The binder covers a mostly helical patch of the quinol monooxygenase YgiN from Chelatococcus. Small and nonpolar side chains alternate with charged ones along a helical stretch that runs out into a loop, with a strand and further helical surface alongside.

Target sequence: MTDPGLSLHEPVSGPESRDERYAILVEFAVRKGAEEAFEALICENACRSLADEPGCLVFDVCRRPGDPFNIVLYEIYADRAAFAAHLAAPHFRVFDAQCRALIDGKRVTELDLLLAESPR

The starting design is an antibody Fv: VH: EVQLVQSGAEVKKPGDSLKISCKGSGYTLTKSMIGWVRQKPGKGLEWMGIIFLKNRKTRYSPSSLGQVSISVDKSISTAYLQWSSLKASDTAMYYCARSGMEESPDGTDKSKIYWGQGTLVTVSS VL: QSVLTQPPSVSAAPGQKVTISCSGSNSILEVLPLSWYQQLPETAPKLLIYENNKRPSGIPDRFSGSKSGTSATLGITGLQTGDEADYYCGTGLLFLPNGVFGTGTKVTVL

Here is the predicted structure of the unmutated complex.
């Protein structure tokens, strides 16, 4: 099973070391009338994630101009364990519980990082 | 022990520039955010903005956007609040603060906010 | 812009209970955690209550918080002369992009 000449995880691309960062795109369909409340809630979750989670590297909150009903998150974590820590964080649990009444749907898509800035 | 120590009181004139500082100690300062709060004479607390130490990104209140600049020097754990041109209406006490989570021995997180002692800025003609 | 409204002042004799209300005009207060701060004269604010009703270490249980809908309440029982201060509610843990402080309430101990 394991190749003894390599670690359990072979680098997937490039000449540099393997990139273990875990990137996701999250899309929310926000209910009519809930746009202000949802924006406040997700921005608090984003701020707390960036401030309190060592492994949360990027947490961008976006929307199309003039479209408050489609919120897109771009998140990057140091690794999958860091993402698991995010899901267990108290601020995420509050966000997750509170947002259900404000949205019509949520979609999470995993992303491969093909080209990214150097880590800081 | 986490502490935030701010620079001393300032007496300035309208049009002067000013940069006040908030120096933190403790290892958790490199993984958090630092905010600024002002309190004009006889008035309540007003949030001004934050800076994330991880990536130096800032976010300002509407009243502070374009009026002040928040920055950080991570090598000395110091955040700054800076004006290019002071107005008399900038007379206020300025506090820096940061939130953090303390992990207790039983593994539960407890929220905590650390405040600087305040910097009084007086701007008069 | 959101405003959190508090009564300007409340007063009571030592040993009595006071309550301080905090109300918002929009739905943000319903979804964000609420904090309460005590500001003694000539000092920086101090966190009393976070996440609506939780106390940080060192805050006695005679301070209590609650939130329902767009309204929140700080309760102080067993009022002491050392409780004479200004009290502020605030959304989030102080430093969020949409955070606001309430208008403030002066507590006077008679």
């Amino acid at each position: 099973m394991t190749d003894p000449g390599l670690s359990l995880h072979e680098p997937v691309s490039g000449p540099e070391s393997r990139d273990e960062r875990y990137a996701i795109l999250v899309e929310f369909a926000v209910r009519k009338g809930a746009e202000e409340a949802f924006e406040a809630l997700i921005c608090e979750n984003a701020c707390r994630s960036l401030a309190d989670e060592p492994g949360c590297l990027v947490f961008d909150v976006c929307r199309r101009p003039g479209d408050p009903f489609n919120i897109v998150l771009y998140e990057i974590y140091a690794d999958r364990a860091a993402f698991a820590a995010h899901l267990a964080a108290p601020h995420f649990r509050v966000f997750d519980a509170q947002c259900r009444a404000l949205i019509d749907g949520k979609r999470v898509t995993e992303l491969d990082l093909l080209l990214a800035e150097s880590p800081r | 022990e986490v502490q935030l120590v701010q620079s001393g009181a300032e007496v300035k004139k309208p049009g002067d520039s000013l940069k006040i500082s908030c120096k933190g100690s403790g290892y958790t300062l490199t993984k958090s955010m630092i905010g600024w709060v002002r309190q004009k004479p006889g008035k309540g607390l007003e949030w001004m903005g934050i800076i994330f130490l991880k990536n130096r990104k800032t976010r300002y209140s509407p009243s502070s956007l374009g009026q002040v600049s928040i920055s950080v020097d991570k090598s000395i754990s110091t955040a700054y609040l800076q004006w290019s041109s002071l107005k008399a209406s900038d007379t206020a006490m300025y506090y820096c603060a940061r939130s953090g989570m303390e992990e207790s021995p039983d593994g539960t997180d407890k929220s905590k906010i650390y405040w600087g002692q305040g910097t009084l800025v007086t701007v008069s003609s | 812009q959101s405003v959190l409204t508090q009564p300007p002042s409340v007063s009571a004799a030592p040993g009595q209970k006071v309550t301080i209300s905090c109300s918002g005009s929009n739905s943000i207060l319903e979804v964000l955690p609420l904090s309460w701060y005590q500001q003694l004269p000539e000092t920086a604010p101090k966190l009393l209550i976070y996440e609506n009703n939780k106390r940080p270490s060192g805050i006695p249980d005679r301070f209590s918080g609650s939130k329902s809908g767009t309204s929140a309440t700080l309760g102080i029982t067993g009022l002491q002369t050392g409780d004479e201060a200004d009290y502020y509610c605030g959304t989030g843990l102080l430093f969020l992009p949409n955070g606001v402080f309430g208008t403030g309430t002066k507590v006077t101990v008679l």

Numbering is sequential along each chain and follows no antibody scheme. Binder residues are labelled heavy or light. All structures and binding effects here come from computation, not from measurement. Each candidate is built on, and compared with, the best design so far, called the working design.

## Candidate 1: heavy 52 and 55

Heavy Phe52His with heavy Asn55Gly underperforms the starting design in silico. The phenylalanine rests against target Cys47 and Leu50, while the asparagine has no stable contact. The mutant yields no reliable pose, so any explanation is tentative: histidine may be too polar for this hydrophobic spot, or glycine may loosen the loop.

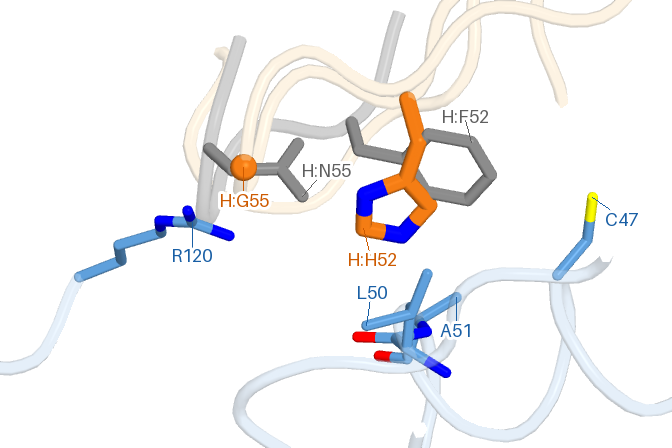
Heavy Phe52His and Asn55Gly near target Cys47, Leu50, Ala51 and Arg120, with old side chains in gray, new ones in orange and target residues in blue. Only one of the repeated predictions is pictured each time, with dashes for its possible hydrogen bonds; only those that persist from model to model count as bonds in the text.

## Candidate 2: light 96 and 97

In silico, light Leu96Asp plus light Pro97Ala underperforms. The leucine originally lies against target Glu44 and Cys47, and the proline against Cys43 and Cys47. Afterward the binder cannot be placed with confidence. Aspartate could be repelled by Glu44, and alanine gives up the proline's rigidity.

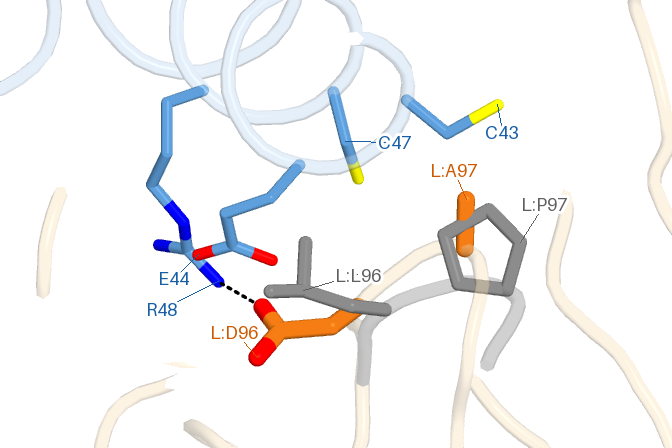
Light Leu96Asp and Pro97Ala beside target Cys43, Glu44, Cys47 and Arg48.

## Candidate 3: heavy 52 and 109, light 26

This candidate combines heavy Phe52Trp, heavy Asp109Ser and light Asn26His, and it underperforms in silico. Of the original residues, only the phenylalanine holds steady contact, with target Cys47 and Leu50. Tryptophan may be too bulky there, but with three mutations and no dependable pose, the cause stays open.

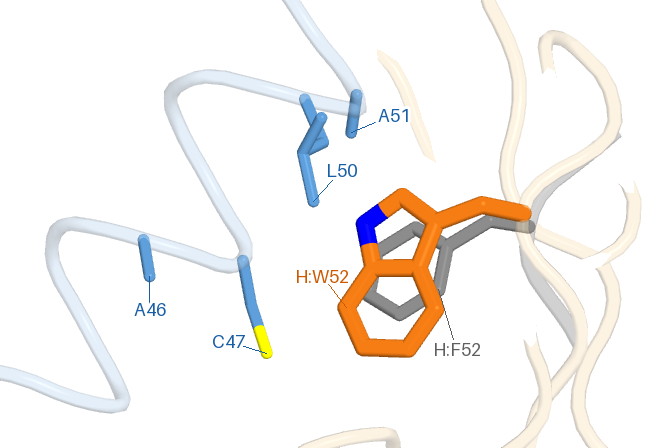
Heavy Phe52Trp near target Ala46, Cys47, Leu50 and Ala51.

## Candidate 4: heavy 55 and 109

Heavy Asn55Pro and heavy Asp109Tyr together underperform in silico. Neither original residue touches the target consistently, and the new pose is uncertain, so contacts offer no explanation. Proline might distort the loop carrying heavy Lys54, which hydrogen bonds to the backbone of target Leu50, Glu53 and Cys56.

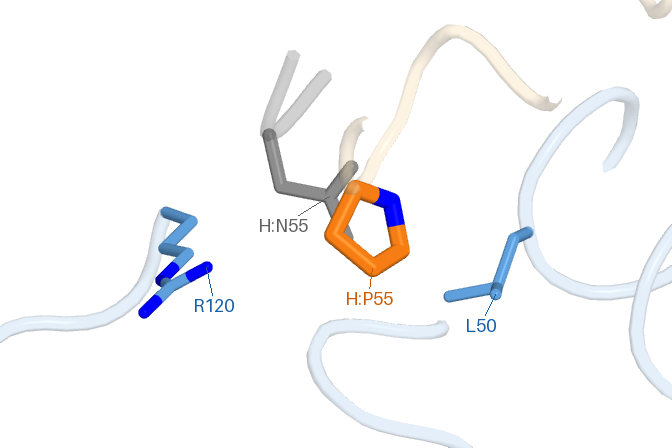
Heavy Asn55Pro with target Leu50 and Arg120.

## Candidate 5: heavy 52 and 101

Pairing heavy Phe52Trp with heavy Met101Trp gives a design that underperforms in silico. The phenylalanine's fit against target Cys47 and Leu50, and the methionine's grazing contact with Arg48 and Asp52, give way to an unresolved pose. Tryptophan at heavy 52 has now accompanied two setbacks, which suggests crowding without proving it. The starting design remains the working design.

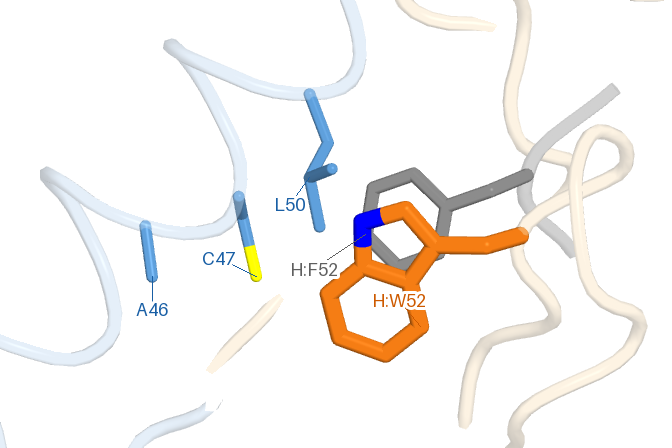
Heavy Phe52Trp next to target Ala46, Cys47 and Leu50.

## Candidate 6: heavy 99 and 105

With heavy Ser99Arg and heavy Pro105Asp, the binder outperforms the working design in silico. Where serine made no lasting contact, arginine forms a salt bridge with target Asp52, although it also approaches the positive Arg48. Heavy 105 stays clear of the target, and light Val31 gains a backbone hydrogen bond to Gln98. The salt bridge is a plausible contributor, and both mutations are kept.

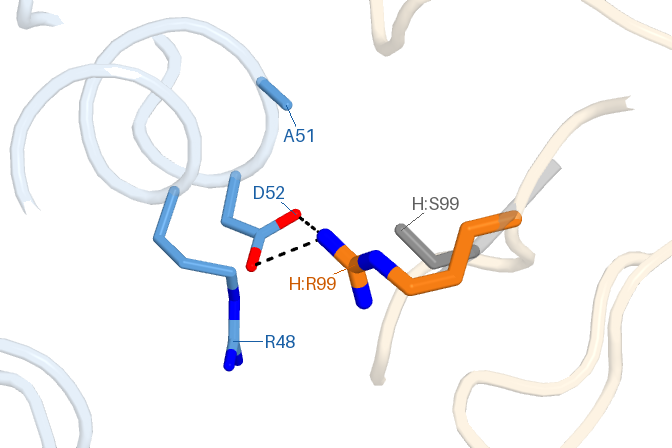
Heavy Ser99Arg with target Arg48, Ala51 and Asp52.

## Candidate 7: heavy 32 and 56, light 98

The combination of heavy Ser32Gly, heavy Arg56Ser and light Asn98Arg outperforms the working design in silico. Serine only brushed target Ala51, whereas glycine makes a backbone-to-backbone hydrogen bond with it, perhaps because the loop can come closer. Light 98 goes from skimming Ala40 to lying along Glu39 and Cys43, with a salt bridge to Glu39. Heavy 56 gives up a faint, like-charged encounter with Arg120.

Elsewhere, heavy Phe52 reaches target Ala51 and heavy Glu102 reaches Pro90, while light Leu93 leaves Arg48. The credit cannot be divided, and all three mutations carry forward.

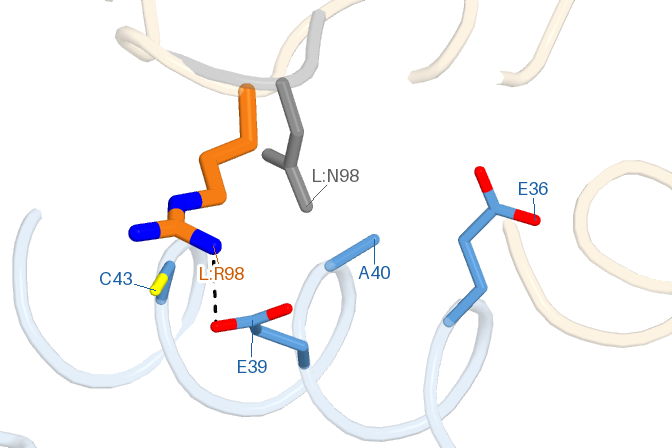
Light Asn98Arg near target Glu36, Glu39, Ala40 and Cys43.

## Candidate 8: heavy 32 and 55, light 94

Heavy Gly32Met, heavy Asn55Trp and light Leu94Trp underperform by a wide margin in silico. Heavy Trp55 settles against target Leu50, which the asparagine scarcely met. However, heavy 32 loses its bond to Ala51, light 94 loses contact with Arg48, and heavy Lys54 loses its hydrogen bonds to the backbone of Leu50, Glu53 and Cys56. The added bulk seems to displace the binder from these polar anchors.

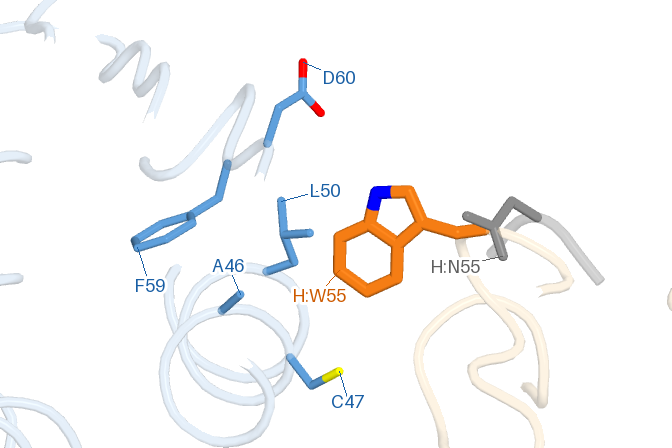
Heavy Asn55Trp near target Cys47, Leu50, Phe59 and Asp60, with the old binder superimposed on the new pose.

## Candidate 9: heavy 31 and 52

In silico, heavy Lys31Met with heavy Phe52Ile comes out about level with the working design. Lysine hardly touched target Ala51, while methionine lies against Asp52 and Pro54. Isoleucine covers Cys47, Leu50 and Ala51 as phenylalanine did, so an aromatic ring appears optional. Light Leu96 slips off Glu44 and light Arg98 off Cys43, possibly offsetting any gain. Neither mutation is kept.

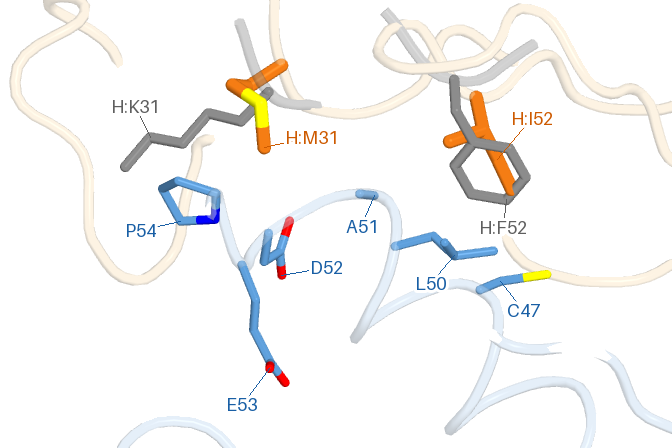
Heavy Phe52Ile and Lys31Met along target Cys47, Leu50, Ala51, Asp52, Glu53 and Pro54.

## Candidate 10: heavy 32 and 102, light 97

A candidate carrying heavy Gly32Phe, heavy Glu102Ile and light Pro97Trp underperforms in silico. Heavy 32 again loses its bond to target Ala51. Heavy 102 escapes a like-charge approach to Asp52 and nestles against it instead, but surrenders a salt bridge with Arg48 and contact with Pro90. The tryptophan spreads from Cys47 onto Ala40 and Cys43, while neighboring light Arg98 loses its salt bridge with Glu39. Extra nonpolar contact apparently fails to repay the lost polar bonds.

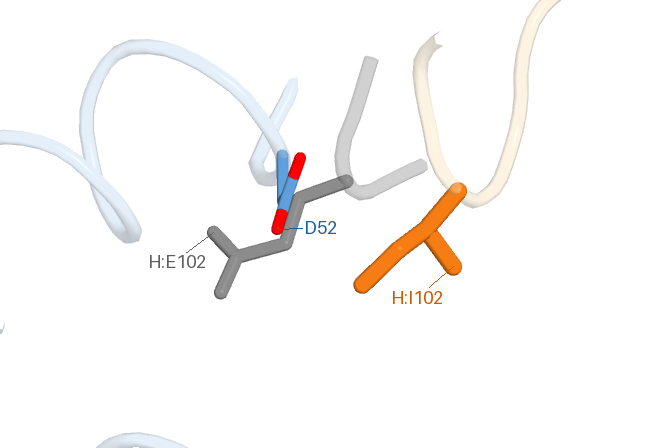
Heavy Glu102Ile beside target Asp52, with the old binder overlaid on the new pose.

## Candidate 11: heavy 100 and 110

Heavy Gly100Thr plus heavy Lys110Glu roughly matches the working design in silico. Neither position engages the target before or after. Light Glu51 gains a salt bridge with target Arg48, while heavy Glu102 moves away from Asp52 and Pro90, and light Ser2 loses a hydrogen bond to Glu36. These indirect shifts may cancel, and the working design stands.

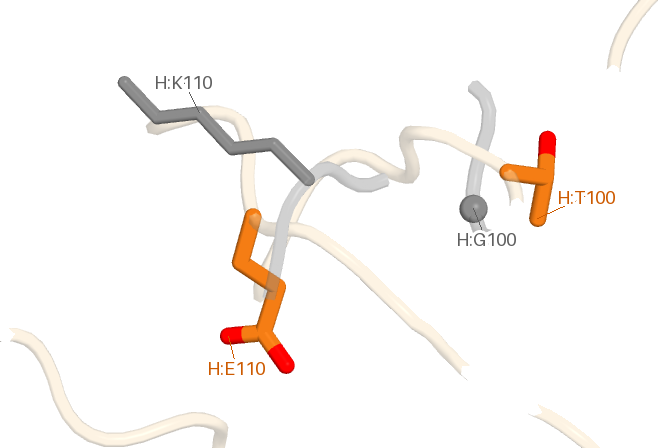
Heavy Gly100Thr and Lys110Glu, with the old binder overlaid on the new pose and no target residue near enough to draw.

## Candidate 12: heavy 31, light 29

Together, heavy Lys31Met and light Leu29Met outperform the working design in silico. In place of lysine's glancing touch on target Ala51, methionine stretches across Asp52, Glu53 and Pro54, where its flexible, nonpolar side chain likely suits the proline ring. Heavy Glu102 adds a backbone hydrogen bond to Asp52, though light Arg98 leaves Cys43. Light 29 has no regular contact in either form. Both mutations join the working design.

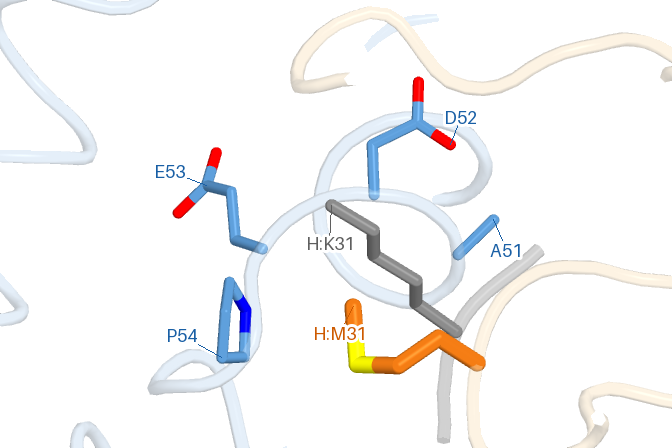
Heavy Lys31Met against target Ala51, Asp52, Glu53 and Pro54.

## Candidate 13: heavy 101, light 96

Heavy Met101Val and light Leu96Ala leave performance essentially unchanged in silico. Valine preserves the methionine's contact with target Asp52. Alanine no longer reaches Glu44, while light Arg98 picks up Ala40. Both positions seem to tolerate smaller side chains, but the pair is not adopted.

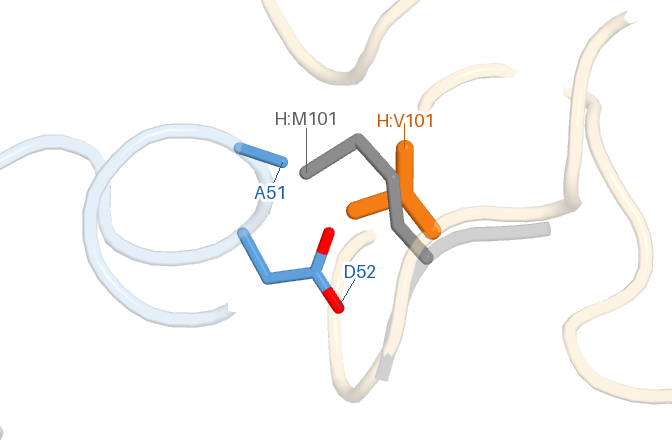
Heavy Met101Val near target Ala51 and Asp52.

## Candidate 14: heavy 31, light 33

The reversion heavy Met31Lys, made alongside light Pro33Ala, underperforms in silico. Methionine's contact across target Asp52, Glu53 and Pro54 shrinks to a slight touch on Ala51 and Pro54, and heavy Glu102 loses hydrogen bonds to Asp52 and His91. This supports methionine at heavy 31. Still, light 33, though now out of steady contact in either form, could matter through loop shape.

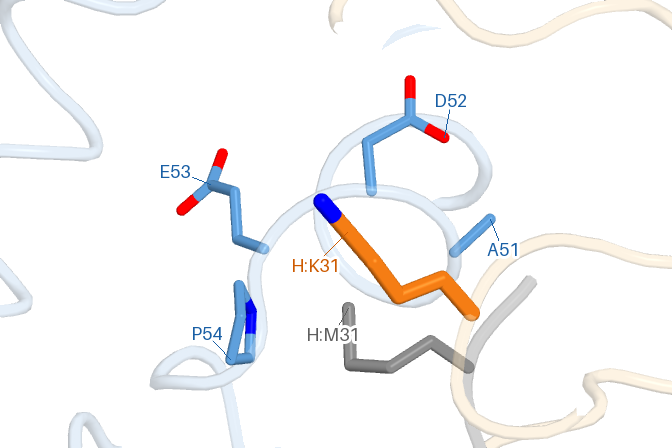
Heavy Met31Lys with target Ala51, Asp52, Glu53 and Pro54.

## Candidate 15: heavy 108, light 94 and 96

With heavy Thr108Ser, light Leu94Ser and light Leu96Ala in place, the binder outperforms the working design in silico. By this stage the first two positions have no persistent contact, before or after mutation. Light 96 lets go of target Glu44, and light Arg98 regains Cys43. Smaller neighbors might help the arginine settle, but the contacts explain little of the gain. All three mutations are retained.

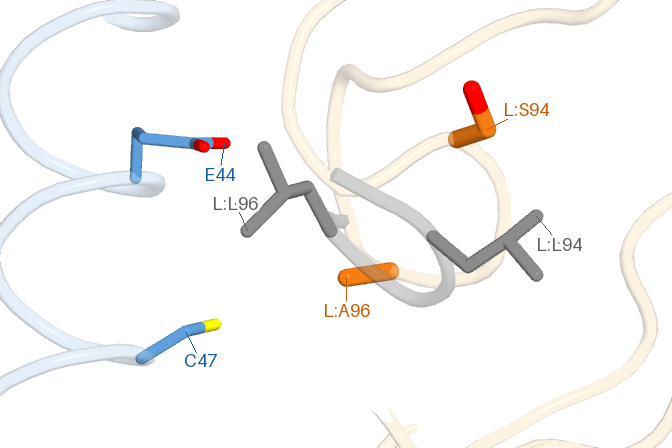
Light Leu96Ala and Leu94Ser near target Glu44 and Cys47.

## What the predictions favor

Candidate 15 is the best design overall. It far outperforms the start in silico and has a confidently predicted interface.

Final sequence: VH: EVQLVQSGAEVKKPGDSLKISCKGSGYTLTMGMIGWVRQKPGKGLEWMGIIFLKNSKTRYSPSSLGQVSISVDKSISTAYLQWSSLKASDTAMYYCARRGMEESDDGSDKSKIYWGQGTLVTVSS VL: QSVLTQPPSVSAAPGQKVTISCSGSNSIMEVLPLSWYQQLPETAPKLLIYENNKRPSGIPDRFSGSKSGTSATLGITGLQTGDEADYYCGTGLSFAPRGVFGTGTKVTVL

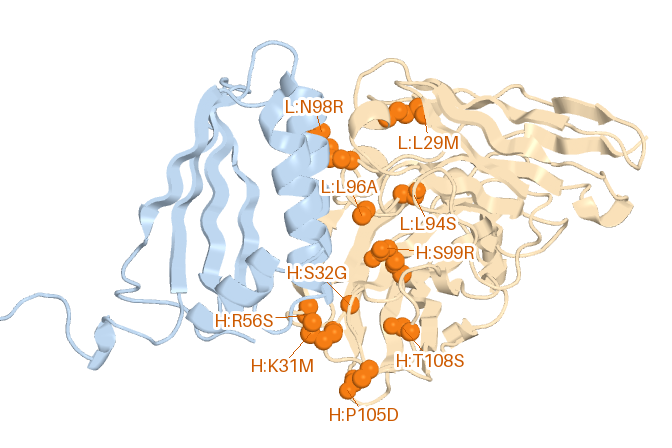
The final complex, with the target in pale blue, the binder in pale orange and side chains that differ from the start as orange spheres.

Where the target's helix turns into a loop, the predictions favor a close fit to its backbone: glycine at heavy 32 to bond with Ala51, and lysine at heavy 54 to reach Leu50, Glu53 and Cys56. Nonpolar side chains surround these anchors, with methionine at heavy 31 over Pro54 and phenylalanine, or possibly isoleucine, at heavy 52 on Cys47, Leu50 and Ala51.

Along the helix, light Ile28, Val31, Leu32 and Pro97 supply nonpolar cover from target Glu36 to Cys47, and arginine at light 98 pairs with Glu39. Heavy Glu102 hydrogen bonds to target Asp52 and His91. Heavy Arg99 is less certain, since it ends up near Arg48 without its earlier salt bridge.

The predictions disfavor bulk at heavy 32, tryptophan or histidine at heavy 52, an acid at light 96 beside target Glu44, and replacing heavy Asn55 or light Pro97, although each was tried only alongside other mutations. Above all, they favor nonpolar contact that leaves the backbone hydrogen bonds intact.